Mutating a minibinder against a ribonuclease P protein

The starting design is a 63-residue minibinder with four helices, set against the ribonuclease P protein component of Candidatus Shapirobacteria. All structures are computed, and the effect of each mutation is inferred from them rather than measured.

Target sequence: MLKKINRISREVEIKEVLKDGRYLHDEFWMRKWINLPPRPAGEASLFDKRDTVRKFLVIVSKKVAKLAVDRNRMKRLAYEVIRKNLEKLPEGIRMVLVIKKPYEKIGNEIISGL

Starting binder: PPEDDFSAEELVRIFVEPAAKHPSAYDVVAAIFGGSGEYKEFKKAVENGKTEEAYRILLDVLQ

A model of the two together, with the target as the first chain:
Amino acid sequence: MLKKINRISREVEIKEVLKDGRYLHDEFWMRKWINLPPRPAGEASLFDKRDTVRKFLVIVSKKVAKLAVDRNRMKRLAYEVIRKNLEKLPEGIRMVLVIKKPYEKIGNEIISGL
Amino acid sequence: PPEDDFSAEELVRIFVEPAAKHPSAYDVVAAIFGGSGEYKEFKKAVENGKTEEAYRILLDVLQ
């Protein structure tokens, strides 16, 4: 299961993804993400720490599945694909993944093209 | 998964404000509604400044 450190935990990051994120629409999901940029040379602060940790949020609404157990299963399947491929993804990525249709299986397509 | 870091109520609060300020933020919210009529009611509430109504509409599908 994807660790909590790899889950988006700050609301400002969700807001930045929604405002400025790149996006891809698919039949079963919608992906929106930003990559945290490296700081330009000469503009670093004394506390300049590049956050390379990759973070994700998966959203499944009642429009996809009525029962909470089914929504949670779909989230777990998506987070497991992310976990298995985490090191292939861009450092510092923040992605919101919105599930649009129910699925029983999900593959690496949710992480392709990022 | 274990609990996400955000409750449904927290997510709704986080989504409503960007939708009111930035047209690009509507794409995530539209995806959440899946093209249902509730999306039209949500968008109308935001456009009319009815923040509490918009909050309730989105919460009903995330809760």
């Amino acid at each position: 299961m994807l660790k909590k450190i790899n889950r988006i935990s700050r609301e400002v990051e969700i807001k930045e993804v929604l405002k400025d994120g790149r996006y891809l629409h698919d039949e079963f999901w919608m992906r929106k993400w930003i990559n945290l940029p490296p700081r330009p040379a000469g503009e670093a602060s004394l506390f300049d720490k590049r956050d390379t940790v990759r973070k994700f949020l998966v959203i499944v609404s009642k429009k996809v599945a009525k029962l909470a157990v089914d929504r949670n299963r779909m989230k777990r399947l998506a987070y497991e694909v992310i976990r298995k491929n985490l090191e292939k993804l861009p450092e510092g990525i923040r992605m919101v993944l919105v599930i649009k249709k129910p699925y029983e299986k999900i593959g690496n397509e949710i992480i392709s093209g990022l | 998964p274990p609990e996400d870091d955000f409750s449904a109520e927290e997510l709704v609060r986080i989504f409503v404000e960007p939708a009111a300020k930035h047209p690009s933020a509507y794409d995530v919210v539209a995806a959440i509604f899946g093209g249902s009529g509730e999306y039209k009611e949500f968008k109308k509430a935001v456009e009319n400044g009815k923040t509490e109504e918009a909050y309730r509409i989105l919460l009903d599908v995330l809760q």

The binder's first two helices lay Ile14, Phe15, Val28 and Ile32 across a nonpolar patch that includes target Ile14, Leu18, Met30, Ile59 and Val98. Around it, binder Glu17, Asp27 and Glu38 pair with target Lys15, Lys32 and Lys63. In the binder's N-terminal loop, Phe6 rests against target Ser9 to Glu11 and Ile14, while Asp4 forms salt bridges with target Arg7 and Lys75. Each mutant is made from, and compared with, the best design so far, called the reference.

The first mutant combines Phe6His, Phe15Met and Phe33Tyr, and ranks about level with the reference. His6 keeps contact with target Ile14 and hydrogen bonds to the Ser9 backbone. Met15 retains target Leu18 but gives up Ile14 and Ile59, while Tyr33 settles against target Lys63. Gains and losses may cancel, and the starting design remains the reference.

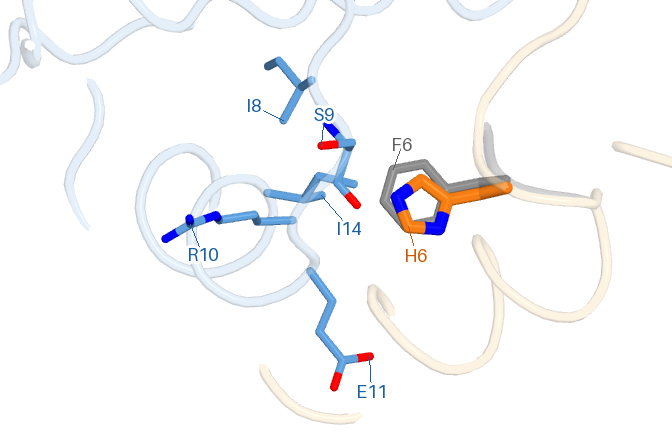
Phe6His beside target Ser9, Arg10, Glu11 and Ile14, with the old side chain gray, the new one orange and target residues blue. Here and below, any dashes link polar atoms that lie close in one sampled model; the description keeps to bonds found in a majority of the models.

With Glu3Lys, Ile14Leu, His22Asn and Ala31Leu, predicted affinity falls sharply. Leu14 loses target Lys15, Asn22 only grazes target Lys19, and Leu31 loses target Val98. Lys3 also brings positive charge near target Arg7. Thinner packing and repulsion are both plausible causes, but cannot be separated here.

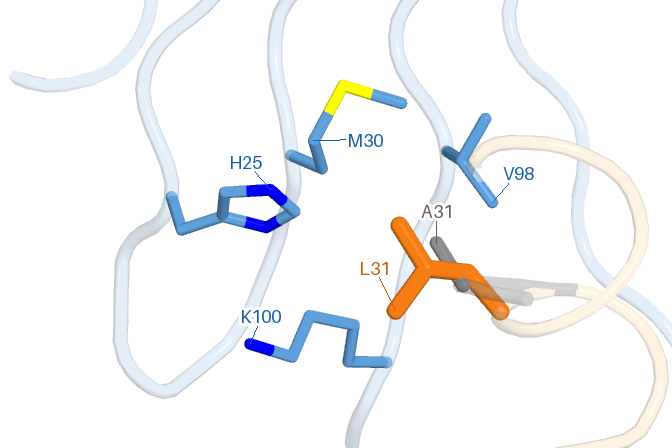
Ala31Leu with target His25, Met30, Val98 and Lys100.

The mutant carrying Phe6Glu, Glu17Arg and Glu38Trp ranks far lower. It cannot be placed reliably on the target, so only the old contacts offer clues. It removes the Phe6 ring along with the acidic partners of target Lys15 and Lys63, and Arg17 could repel the first of those lysines.

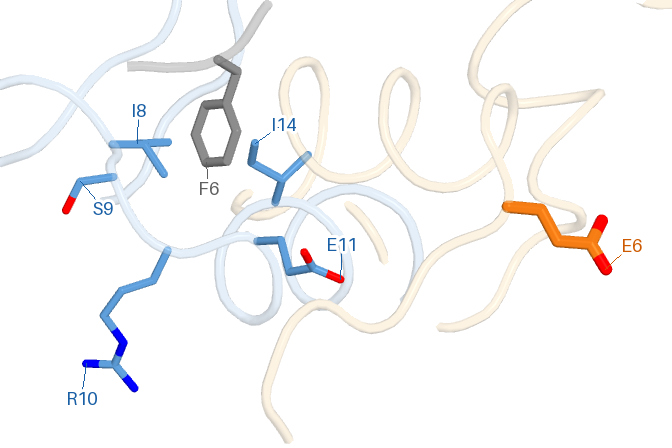
Phe6Glu, overlaid on the reference pose, with target Ser9, Arg10, Glu11 and Ile14.

Phe6Asp alone lowers predicted affinity. The aspartate hydrogen bonds to target Tyr79 but abandons the surface the ring covered, and neighboring binder Asp4 loses its bonds to target Arg7 and Tyr79. A small, charged side chain seems a poor substitute for a ring that helps seat the loop.

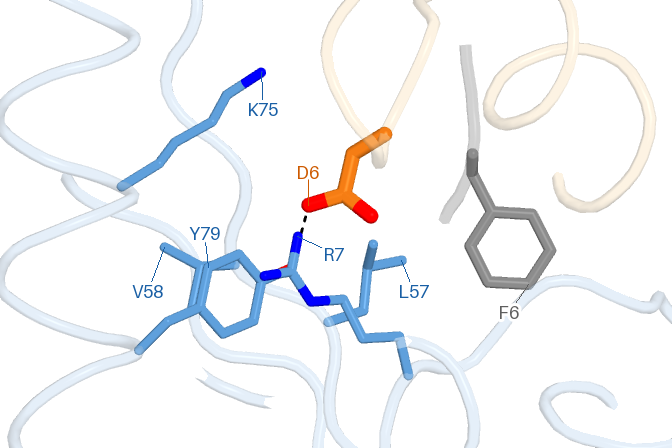
Phe6Asp near target Arg7, Lys75 and Tyr79, with the old binder overlaid on the new pose.

Arg13Lys, Phe15Tyr and Val61Ser together rank far lower, and the modelled placement is uncertain. In the reference, Arg13 pairs with target Glu11, Phe15 lies in the nonpolar patch, and Val61 meets target Ser61 and Lys63. Putting hydroxyl groups into these packed sites may be costly, although no single mutation can be blamed.

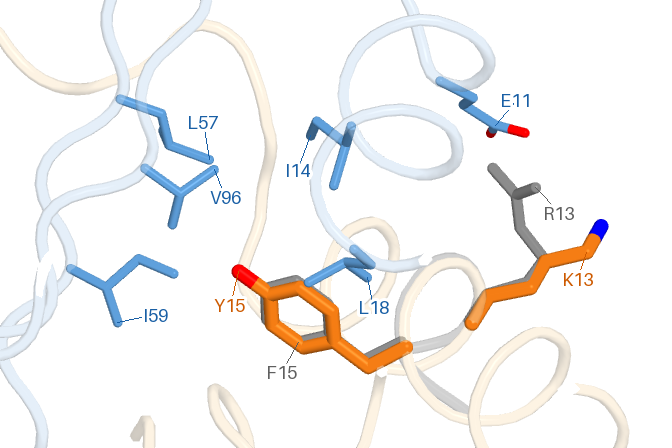
Phe15Tyr and Arg13Lys with target Glu11, Ile14, Leu18 and Ile59.

Next come Ala25Leu, Ala31Val and Leu62Ala, and predicted affinity drops steeply. Leu25 adds contact with target Lys32, Val31 keeps the alanine's partners, and Ala62 loses target Ser61. Farther away, binder Asp4 parts from target Arg7 and Tyr79. The bulkier second helix may shift the binder, or the shortened residue 62 may leave it less supported.

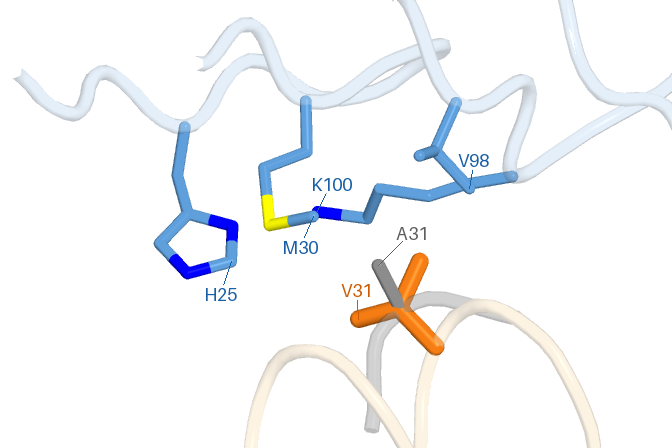
Ala31Val among target His25, Met30, Val98 and Lys100.

A mutant with Pro1Glu, Pro2Asp, Glu38Trp and Leu62Val ranks far below the reference. The Glu1 backbone bonds to target Asn72, and Asp2 pairs with target Arg71. However, Trp38 forfeits the salt bridge to target Lys63, and Val62 loses target Ser61. The new terminal contacts apparently do not repay the losses.

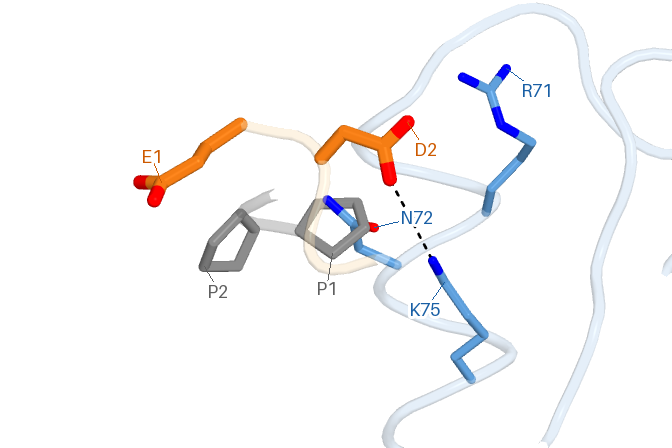
Pro1Glu and Pro2Asp near target Arg71, Asn72 and Lys75, with the old binder overlaid on the new pose.

Pro1Gln, Glu3Tyr and Asp4Asn raise predicted affinity. Whereas Glu3 hardly reached the target, Tyr3 lies against its Met1, Asn72, Lys75, Arg76 and Tyr79, with hydrogen bonds to Arg7 and Arg76. Asn4 trades salt bridges for contact with target Leu57 and a bond to the Val58 backbone, and Gln1 bonds to target Lys75. An aromatic ring suits the long stems of basic side chains, and an amide can donate hydrogen bonds where a carboxylate cannot. Either may help, and all three mutations enter the new reference.

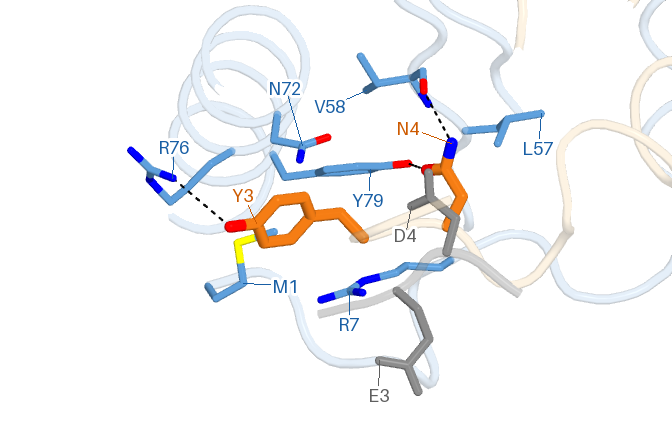
Glu3Tyr and Asp4Asn with target Met1, Arg7, Leu57, Val58, Asn72, Arg76 and Tyr79.

Adding Pro2Asn gives a mutant that ranks higher. Pro2 leaned on target Asn72, whereas Asn2 bonds through its backbone to target Lys75. Binder Asn4 now bonds to the target backbone at Ile8 and Phe56, although Tyr3 loses some partners. Removing the rigid proline probably lets the loop settle differently. This mutant becomes the reference.

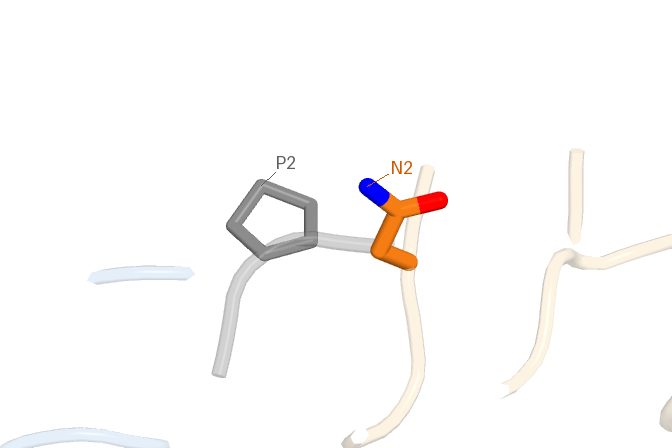
Pro2Asn, with the old binder overlaid on the new pose and no target residue near enough to draw.

Asp5Glu, Phe6Asp, Ser24Gly and Phe33Arg bring a large fall in predicted affinity, with no dependable pose to inspect. Phe6Asp was already unfavorable alone. Glycine may also loosen the second helix where Ser24 bonded to target Lys19 and Lys32.

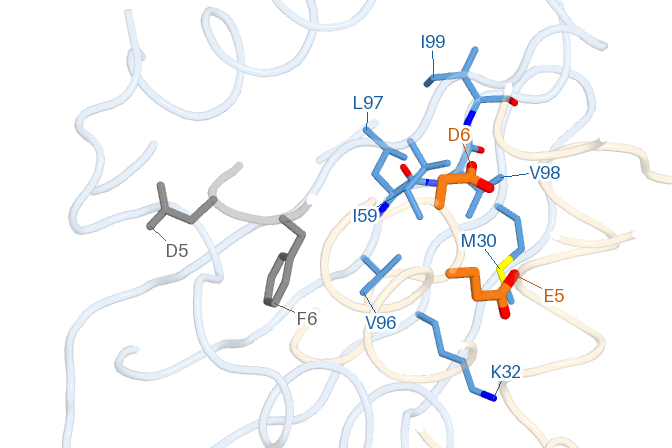
Phe6Asp and Asp5Glu, overlaid on the reference pose, with target Met30, Lys32, Ile59 and Val98.

The combination of Gln1Tyr, Asn4Tyr and Asp27Ile ranks much lower. Tyr1 loses the bond to target Lys75, and Tyr4 touches target Lys4 and Arg7 without reproducing the asparagine's hydrogen bonds. Ile27 meets target Tyr23 and Met30 but cannot pair with Lys32. Each mutation exchanges polar bonding for packing, apparently a poor trade overall.

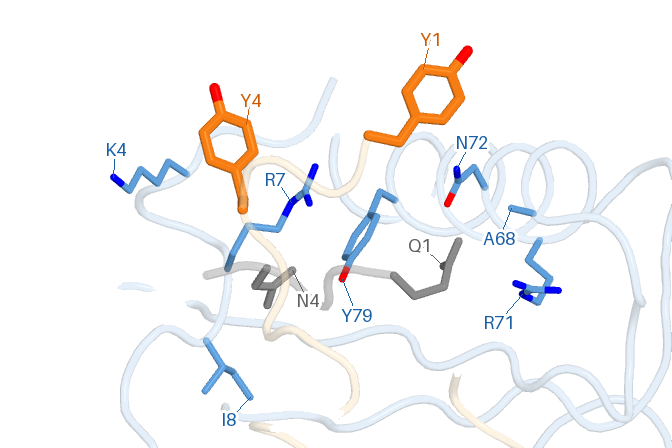
Asn4Tyr and Gln1Tyr with target Lys4, Arg7, Asn72 and Tyr79.

Gln1Leu, Phe15Leu and Glu38Asp leave predicted affinity essentially unchanged. Leu1 finds no lasting partner, Leu15 keeps only target Leu18, and Asp38 preserves the salt bridge to target Lys63. Together with the earlier methionine, this suggests that position 15 tolerates other nonpolar side chains. The reference is retained.

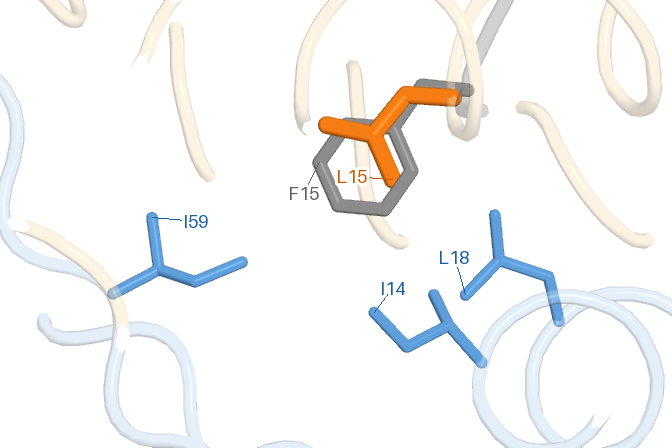
Phe15Leu beside target Ile14, Leu18 and Ile59.

The single mutant Asp5Asn ranks about the same as the reference. It gives up a salt bridge to target Lys4 and gains a hydrogen bond to the backbone of target Ser9. Negative charge thus seems dispensable here, but the mutation is not carried forward.

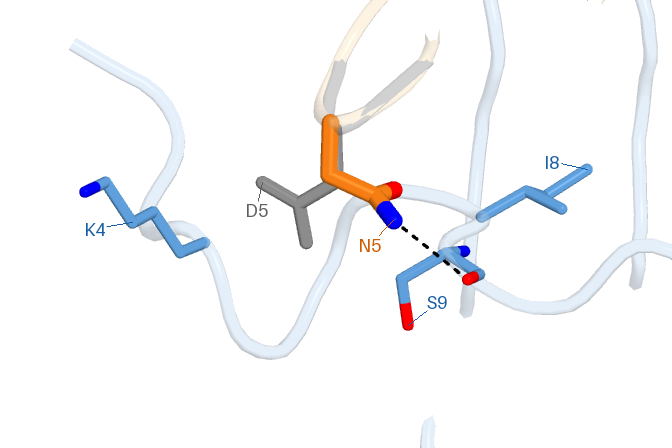
Asp5Asn with target Lys4, Ile8 and Ser9.

With Lys21Glu alone, predicted affinity falls a long way. Neither side chain, in the binder's first helix, makes sustained contact with the target. The binder's N-terminal loop rearranges, with Gln1 and Asn4 losing contacts as Tyr3 gains others, but the contacts do not explain so large an effect.

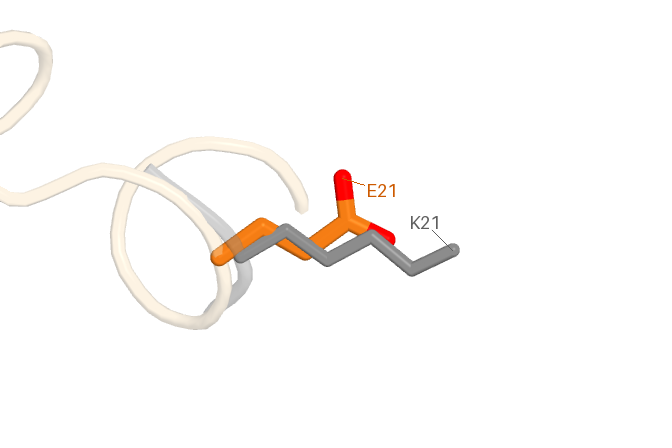
Lys21Glu, with no target residue close enough to show.

Leu11Asn, Ile14Val, Glu17Asn and Ala31Gly yield a far lower ranking, and the pose is unresolved. Leu11 had touched target Ile59, binder Ile14 and Glu17 had engaged target Lys15, and Ala31 had faced target Met30 and Val98. Reduced nonpolar surface, a missing salt bridge and less stable helices could all contribute.

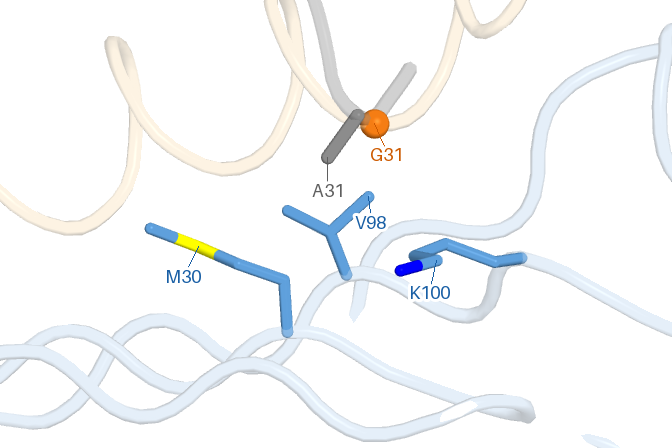
Ala31Gly, overlaid on the reference pose, with target Met30, Val98 and Lys100.

With Asp5Leu, Pro18Ala, Ser24Pro and Ala31Glu, predicted affinity rises. Glu31 keeps contact with target Met30 and Val98 while adding a hydrogen bond to His25 and a salt bridge to Lys100. Its nonpolar stem and charged tip seem well matched to this edge of the patch. Leu5 lies along target Lys4, Arg7 and Ser9, Ala18 retains target Leu18, and Pro24 keeps the backbone bond to target Lys32. The credit belongs to the group, and all four mutations are kept.

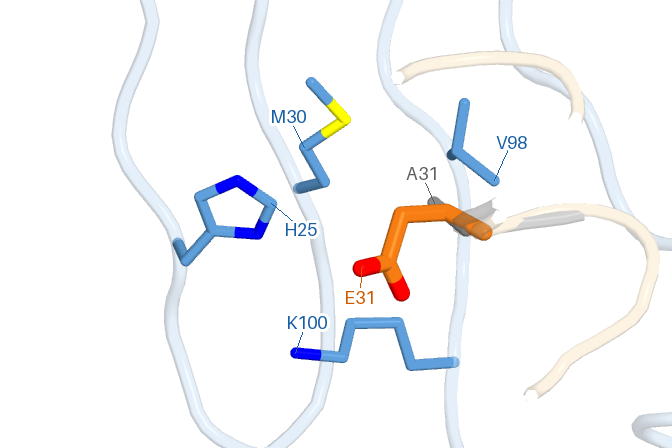
Ala31Glu with target His25, Met30, Val98 and Lys100.

This last mutant is the best design overall, ranking far above the start with a confidently predicted interface. It carries Pro1Gln, Pro2Asn, Glu3Tyr, Asp4Asn, Asp5Leu, Pro18Ala, Ser24Pro and Ala31Glu.

Final binder: QNYNLFSAEELVRIFVEAAAKHPPAYDVVAEIFGGSGEYKEFKKAVENGKTEEAYRILLDVLQ

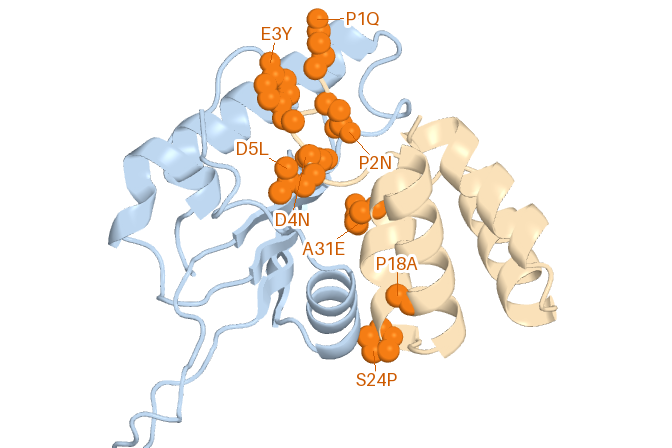
The final complex, with the target pale blue, the binder pale orange and side chains that differ from the start as orange spheres.

Against this target, the predictions favor a nonpolar center bordered by acidic side chains. Binder positions 14, 15, 28 and 32 cover the patch around target Leu18, Met30 and Ile59, with some latitude in the nonpolar residue at 15. Acids at binder positions 17, 27, 31 and 38 each meet a target lysine. In the binder's N-terminal loop, the favored combination is asparagine rather than proline at 2, tyrosine at 3, a small amide that reaches the target backbone at 4, and a ring at 6.

The clearest things to avoid are aspartate at 6 and glutamate at 21, each unfavorable alone. Combined mutants argue more tentatively against replacing the bordering acids with uncharged or basic residues, shortening Leu62, or adding polar groups to the center. Although the target surface is rich in lysine and arginine, the predictions favor negative charge placed beside a specific partner, with the nearby packing preserved.